Engineer: The target is an HTH iclR-type domain-containing protein from Halobacteria: MRKSGSWMTIWDDRILEYIRKEDSGSPKQLAESGYVRVSKSHVSRRLRTLAEHGLLTHLGNGVYVITERGEAYLDGELDTGEAGSDASLEADSGNGDGNEG

The starting antibody Fv, with heavy (HC) and light (LC) chains each numbered sequentially, is: VH: EVQLVQSGAEVKKPGASVKVSCKASGYIPIGLSIHWVRQAPGQGLEWIGGILLHFGYAKYRQKFQGRVTMTADTSTSTVYMELSSLRSEDTAVYYCARRPGLSGSPDEEYTLDVWGQGTLVTVSS VL: DVQVTQSPSSLSASVGDRVTITCRSSQSLLLTGGINVLSWYLHKPGKAPQLLIYEASIRASGVPDRFSGSGSGTDFTLTISSLQPEDFATYYCMQDKYSPKTFGQGTKVEIK

Modelled complex:
């Protein structure tokens, strides 16, 4: 069971699941996919917030990929509501290239 | 029509490295990824890793971590998979396959939908 | 790693037979939005794998309608309604909800 912090919205799970499934995602792709029922600008804000909490990495040009922490959240292995989580999130090297498992 | 064309067969000795290329033709969406899958003789299909072509961002199956490197040349729409410290059990046909990026265009969103023809890598002493 | 297990490992069948192959995942492949992230492939020796079904039940472009997929969550089925000579091959399911992507061990469909 996923443990979602109060900062998360109901669309964040779908965004993370979509990006894990598609290997990447962007505001345009997500807004046009029909998978989320919110505007492109809302999706863009959520992507930035998810990246700030270490669940996604921004590659440039609005393209995001999921981190090891994002995978752990989706798998119910991470509680995004715990105090100090942001510092702990970065310790897993979630922003690395090709070595994220 | 998108096609993936791979480099030719390779024969290598244990301990050597092999670098297999995969050239994508046709429209290449920014989110397109190329994945590598192998099949050893008498075995099933095994995912090795994948790379976002436009970004050179790669993820590898942990089993191959430290031995595999994937790179991309966006100017030629070509990705490369290099496998080092080869062992006899690395003998396999290596396939590249694409995952199209989602877009607002008519392109279909599939999992691994288009596959290269395969590259036989034989590791023998 | 999420395990996907196919049944049977092999089968013998005649042209015209109905063939059913199952795939079971160790974890649910159902996304919050209702999509099952499970694909089916056909593979013949010397040829590239061919996508048949994606998202558990959607037939890929150009795939004959004798192929159908069903199931949800952990249990999935590929059905070939009337086997043709070109359908003798090994079939694989693949999950890509989780990293790493994992394939079933394969089901070899042989001519009787």

Analyst: All structures and binding effects here come from computation, not measurement.

Engineer: Will HC F55H let the binder engage the target more strongly?

Analyst: No, far less strongly in the prediction. In CDR-H2, Phe55 rests against target strand residues Leu59 and Val63. Histidine keeps both contacts and adds a hydrogen bond to the target's Gly60 backbone, but HC Ile30 loses Val63. This hydrophobic patch probably prefers the less polar ring. The starting antibody remains the working design.

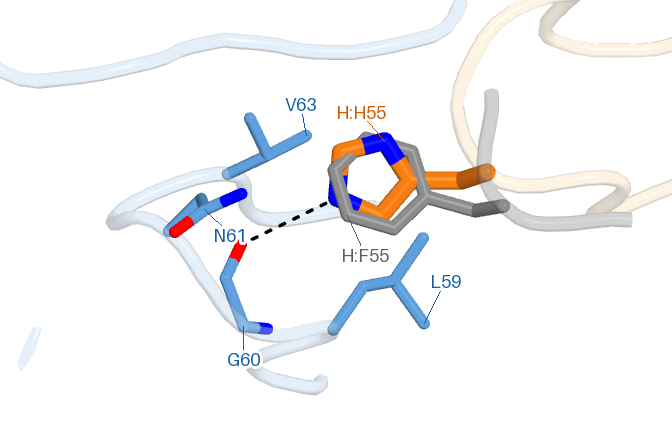
HC F55H, with the old side chain gray, the new one orange, and target Leu59, Gly60, Asn61 and Val63 blue. Each close-up shows one of several predicted models, with close polar atoms joined by dashes; the text goes by what most predictions agree on, which may be fewer bonds.

Engineer: LC D96L: keep or toss, binding-wise?

Analyst: Toss; predicted binding worsens sharply. Asp96 in CDR-L3 only grazes target Lys21, and the variant has no reliable pose. So faint a contact doesn't explain the loss.

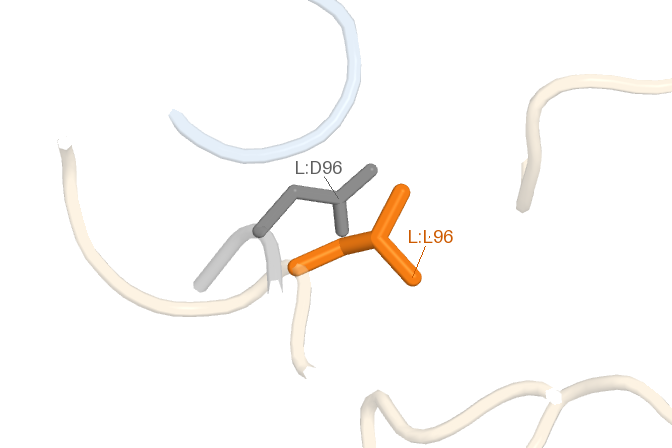
LC D96L, with no target residue close enough to draw.

Engineer: With HC L52K and HC G104Y, does the binder become less sticky?

Analyst: Yes, it is expected to be much less sticky. Leu52 in CDR-H2 lies against target Ser24, while Gly104 in CDR-H3 skims target Lys28 and Glu32. The new contacts are uncertain, and neither swap can be blamed alone.

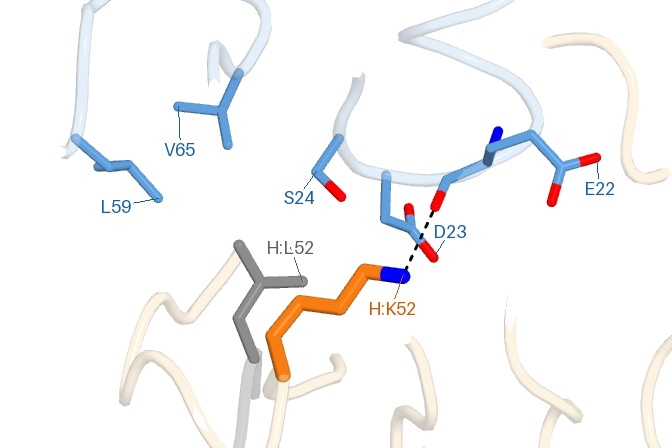
HC L52K with target Glu22, Asp23, Ser24, Leu59 and Val65.

Engineer: Is HC Y57N harmful or helpful to the complex?

Analyst: Very harmful, as modelled. Tyr57 in CDR-H2 covers target Leu59 and Val65. Small, polar asparagine plausibly can't replace that ring, though the variant gives no dependable structure to confirm it.

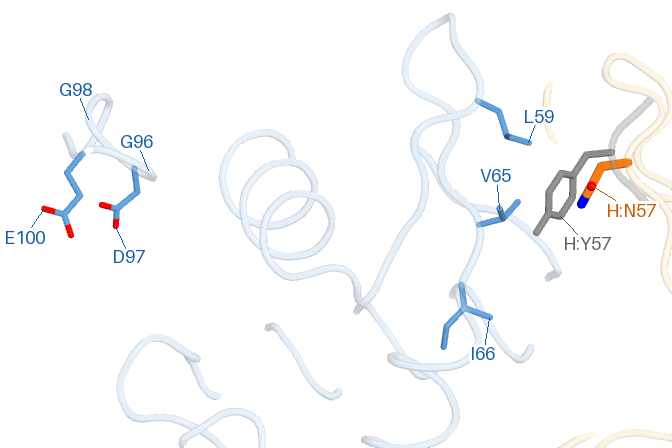
HC Y57N with target residues including Leu59, Val65 and Ile66.

Engineer: Will LC G33Y make the binder engage more strongly?

Analyst: Yes, predicted binding is stronger, and the swap enters the working design. Gly33 in CDR-L1 offers a backbone hydrogen bond to target Tyr35. Tyrosine instead packs against target Arg14 and Tyr35, probably burying more surface. Meanwhile HC Leu102 loosens from target Tyr18 and Gln29, and HC Gly101 takes over its backbone bond to Gln29.

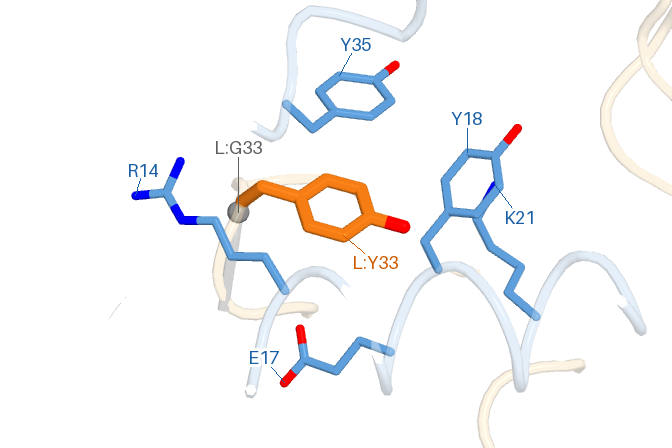
LC G33Y with target Arg14, Glu17, Tyr18, Lys21 and Tyr35.

Engineer: HC R99F with LC Y33G: keep or toss?

Analyst: Toss; computed binding falls steeply. Arg99 in CDR-H3 forms salt bridges with target Glu22 and Asp23 and a hydrogen bond to the target's Lys21 backbone. Phenylalanine touches all three but makes none of those bonds. Reverting LC Tyr33 also gives up its packing, so both swaps may contribute.

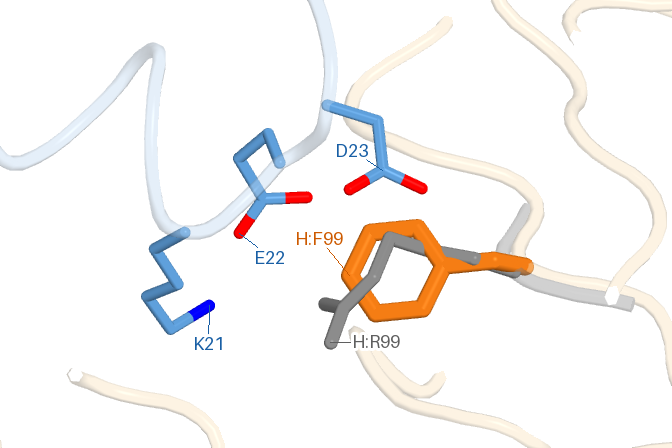
HC R99F with target Lys21, Glu22 and Asp23.

Engineer: Do HC F55V and HC L102I make the binder less sticky?

Analyst: Yes, far less sticky, by prediction. HC Phe55 sits on target Leu59 and Val63, whereas HC Leu102 now only brushes target Tyr18 and Gln29. Valine may be too short for the strand patch, but the variant can't be placed reliably and the two effects aren't separated.

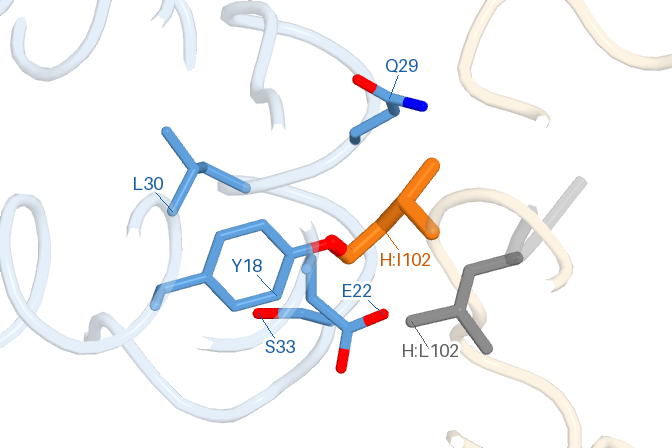
HC L102I with target Tyr18, Glu22, Gln29, Leu30 and Ser33.

Engineer: Is LC K97Y harmful or helpful?

Analyst: Helpful to predicted binding, so it joins the working design. Lys97 in CDR-L3 makes a backbone hydrogen bond to target Arg20. Tyrosine instead lies along Glu17, Arg20 and Lys21 of the target helix, where a neutral ring may suit the long, mostly basic side chains better than another positive charge. Nearby, LC Tyr98 gains contact with target Arg20, and LC Lys101 forms a salt bridge with target Asp23. The backbone bond to target Gln29 returns from HC Gly101 to HC Leu102.

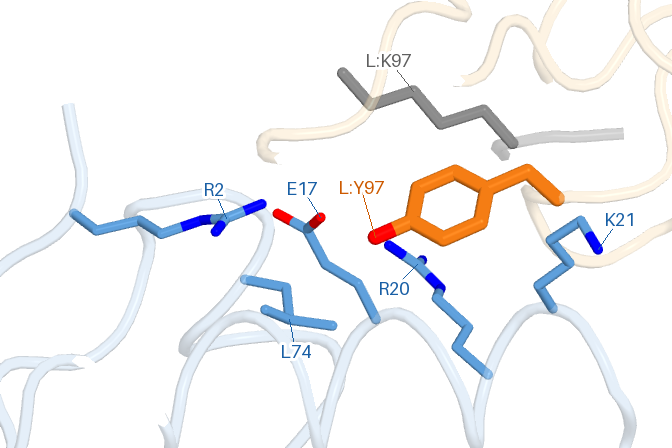
LC K97Y with target Arg2, Glu17, Arg20, Lys21 and Leu74.

Engineer: Will HC L102F with HC Y110H strengthen engagement?

Analyst: Yes, modelled binding strengthens, and both CDR-H3 swaps carry forward. Leu102 contacts target Tyr18, Glu22 and Gln29. Phenylalanine gives up Glu22 and the backbone bond to Gln29, but spreads across target Tyr18, Ser24, Gly25, Ser26, Gln29 and Val63. HC Tyr110 hardly reaches target Lys21 and Glu22, while histidine presses against Glu22 and hydrogen-bonds to it. The gain could come from either swap or both.

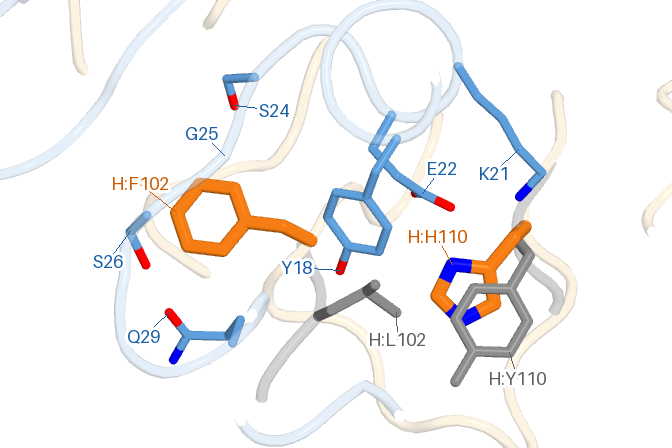
HC L102F and Y110H with target Tyr18, Lys21, Glu22, Ser24, Gly25, Ser26 and Gln29.

Engineer: HC F102T plus LC V37K: keep or toss?

Analyst: Toss; binding is predicted to worsen. HC Thr102 hydrogen-bonds to target Tyr18 and Gln29 but lacks the ring's broad coverage. In CDR-L1, Lys37 touches target Lys21 as valine does, yet LC Glu55 loses its salt bridge to that lysine, and LC Tyr33 trades target Tyr18 for Lys21. Lost packing or crowded positive charges could be responsible.

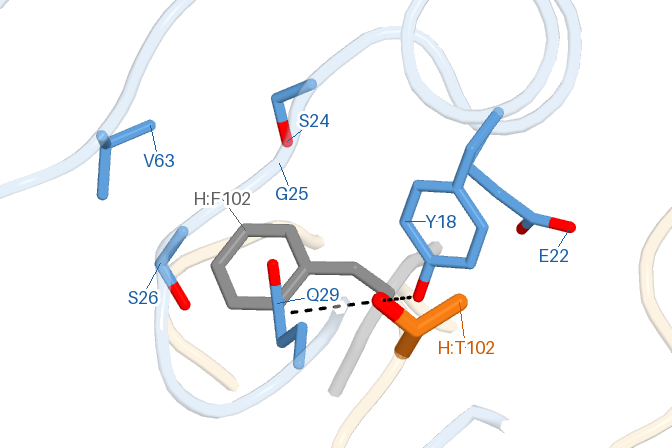
HC F102T with target residues including Tyr18, Glu22, Gln29 and Val63.

Engineer: With HC S33N, is the binder less sticky?

Analyst: No, about equally sticky in the prediction. Ser33 in CDR-H1 hydrogen-bonds to target Asp23, while asparagine only touches it. HC Phe102 loses target Tyr18 and Val63, and HC Arg99 gains a salt bridge to target Glu22 but nears the like-charged Lys21. These changes may offset each other. The working design keeps serine.

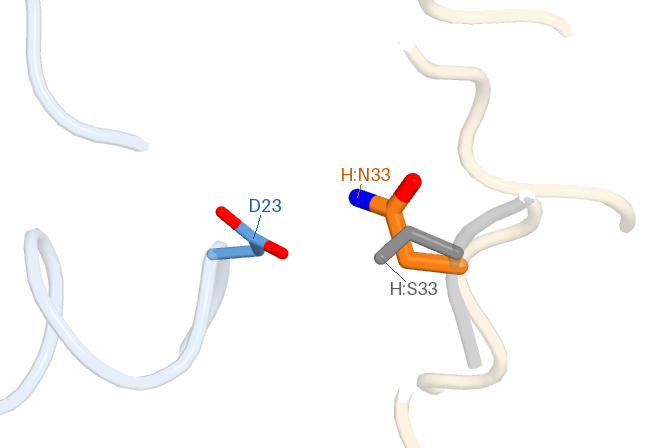
HC S33N with target Asp23.

Engineer: Is LC Y98M harmful or helpful?

Analyst: Neither; the computed effect is roughly neutral, and tyrosine stays. Both side chains reach target Arg20 and Asp75 from CDR-L3, suggesting that a ring is optional here. LC Leu31 and Tyr97 lose some contact with the target helix, at no evident cost.

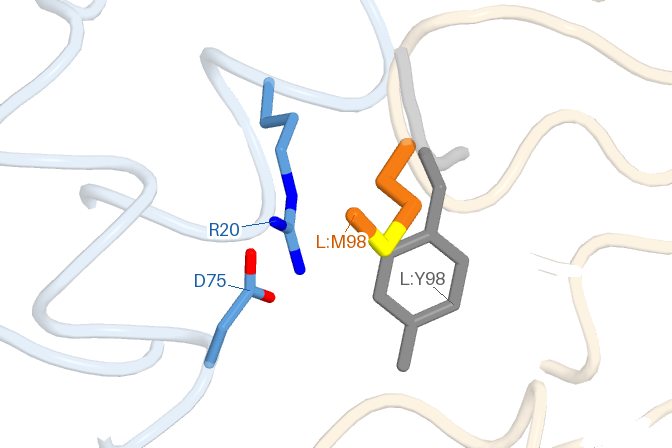
LC Y98M with target Arg20 and Asp75.

Engineer: Will LC T32Q let the binder engage more strongly?

Analyst: No, about as strongly, as modelled, so threonine stays. Thr32 in CDR-L1 packs against target Glu17 and hydrogen-bonds to it through both side chain and backbone. Glutamine retains only the backbone bond, so the side-chain contacts seem to add little.

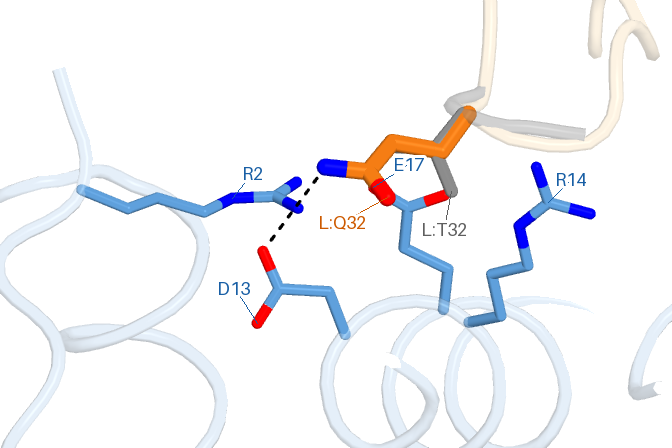
LC T32Q with target Arg2, Asp13, Arg14 and Glu17.

Engineer: HC R99S: keep or toss?

Analyst: Toss; expected binding is much weaker. HC Arg99 bonds to the target's Lys21 backbone, packs against Glu22 and Asp23, and pairs with Asp23's charge. Serine scarcely reaches Asp23, the binder shifts, and LC Tyr33 loses target Tyr18. Serine appears too short to anchor this site.

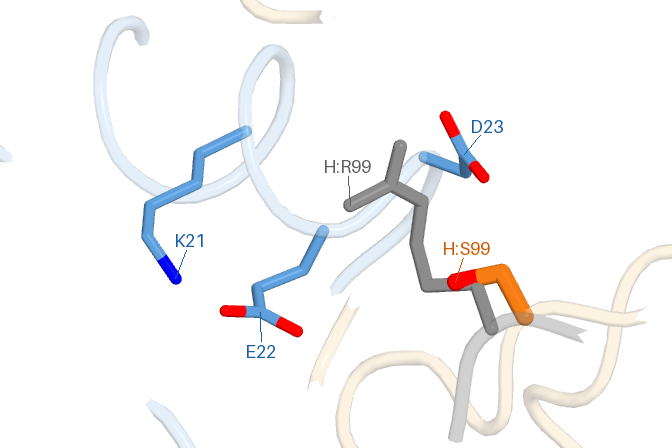
HC R99S with target Lys21, Glu22 and Asp23.

Engineer: With HC G31A and HC R99H, does the binder become less sticky?

Analyst: No, predicted stickiness is about the same, and neither swap is adopted. Glycine and alanine at CDR-H1 position 31 both just graze target Ser24. HC His99 lacks the salt bridge to target Asp23 but preserves the Lys21 backbone bond and Glu22 packing. Elsewhere, LC Tyr33 gains target Glu17 and LC Tyr98 loses target Arg20. Since phenylalanine and serine both lack that backbone bond, it may matter more than the salt bridge, though histidine isn't tried alone.

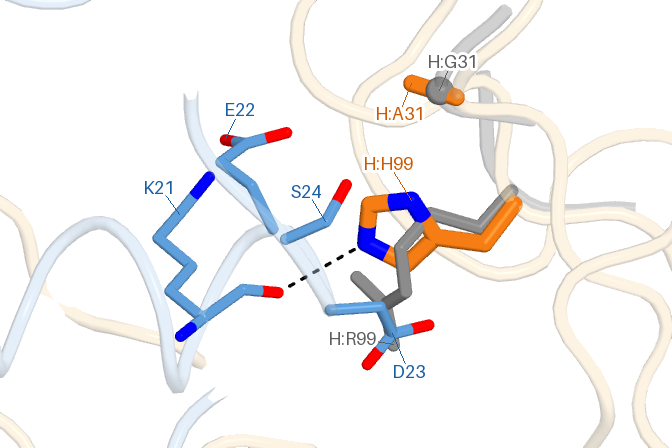
HC R99H and G31A with target Lys21, Glu22, Asp23 and Ser24.

Engineer: Which design is best overall?

Analyst: The one carrying LC G33Y, LC K97Y, HC L102F and HC Y110H. It is predicted to bind far better than the start, with a confidently modelled interface: VH: EVQLVQSGAEVKKPGASVKVSCKASGYIPIGLSIHWVRQAPGQGLEWIGGILLHFGYAKYRQKFQGRVTMTADTSTSTVYMELSSLRSEDTAVYYCARRPGFSGSPDEEHTLDVWGQGTLVTVSS VL: DVQVTQSPSSLSASVGDRVTITCRSSQSLLLTYGINVLSWYLHKPGKAPQLLIYEASIRASGVPDRFSGSGSGTDFTLTISSLQPEDFATYYCMQDYYSPKTFGQGTKVEIK

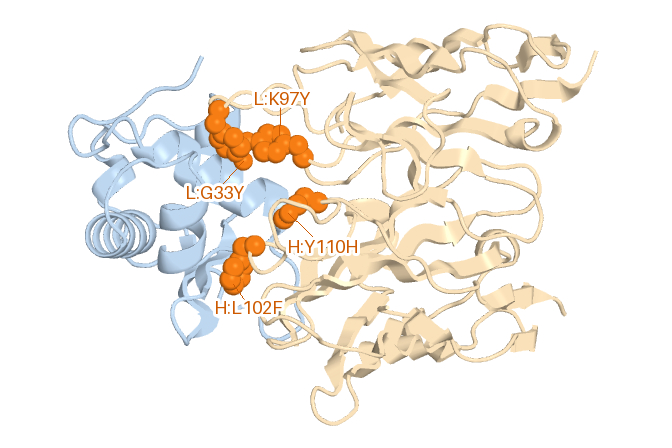
The whole final complex, with the target pale blue, the binder pale orange, and side chains that differ from the start as orange spheres.

Engineer: What does this target want from a binder?

Analyst: The predictions favor broad aromatic packing around a polar anchor. HC Phe55 and Tyr57 cover the target's hydrophobic strand residues Leu59, Val63 and Val65. LC Tyr33 and Tyr97 lie along the target helix from Arg14 to Lys21, and each improves predicted binding as a single swap. HC Phe102 and His110 are favored as a pair, one offering a wide ring and the other a hydrogen bond to target Glu22.

The anchor, HC position 99, appears to need a hydrogen-bond donor that reaches the target's Lys21 backbone, as arginine and histidine do. There is more latitude at HC 33, LC 32 and LC 98, at least for the swaps tried.

The predictions argue against smaller or more polar residues over the strand patch, serine at HC 99, and leucine in place of LC Asp96. They also caution against lysine at HC 52 or LC 37, although each appears only alongside another swap. Extra hydrogen bonds seem a poor trade here when they cost hydrophobic coverage.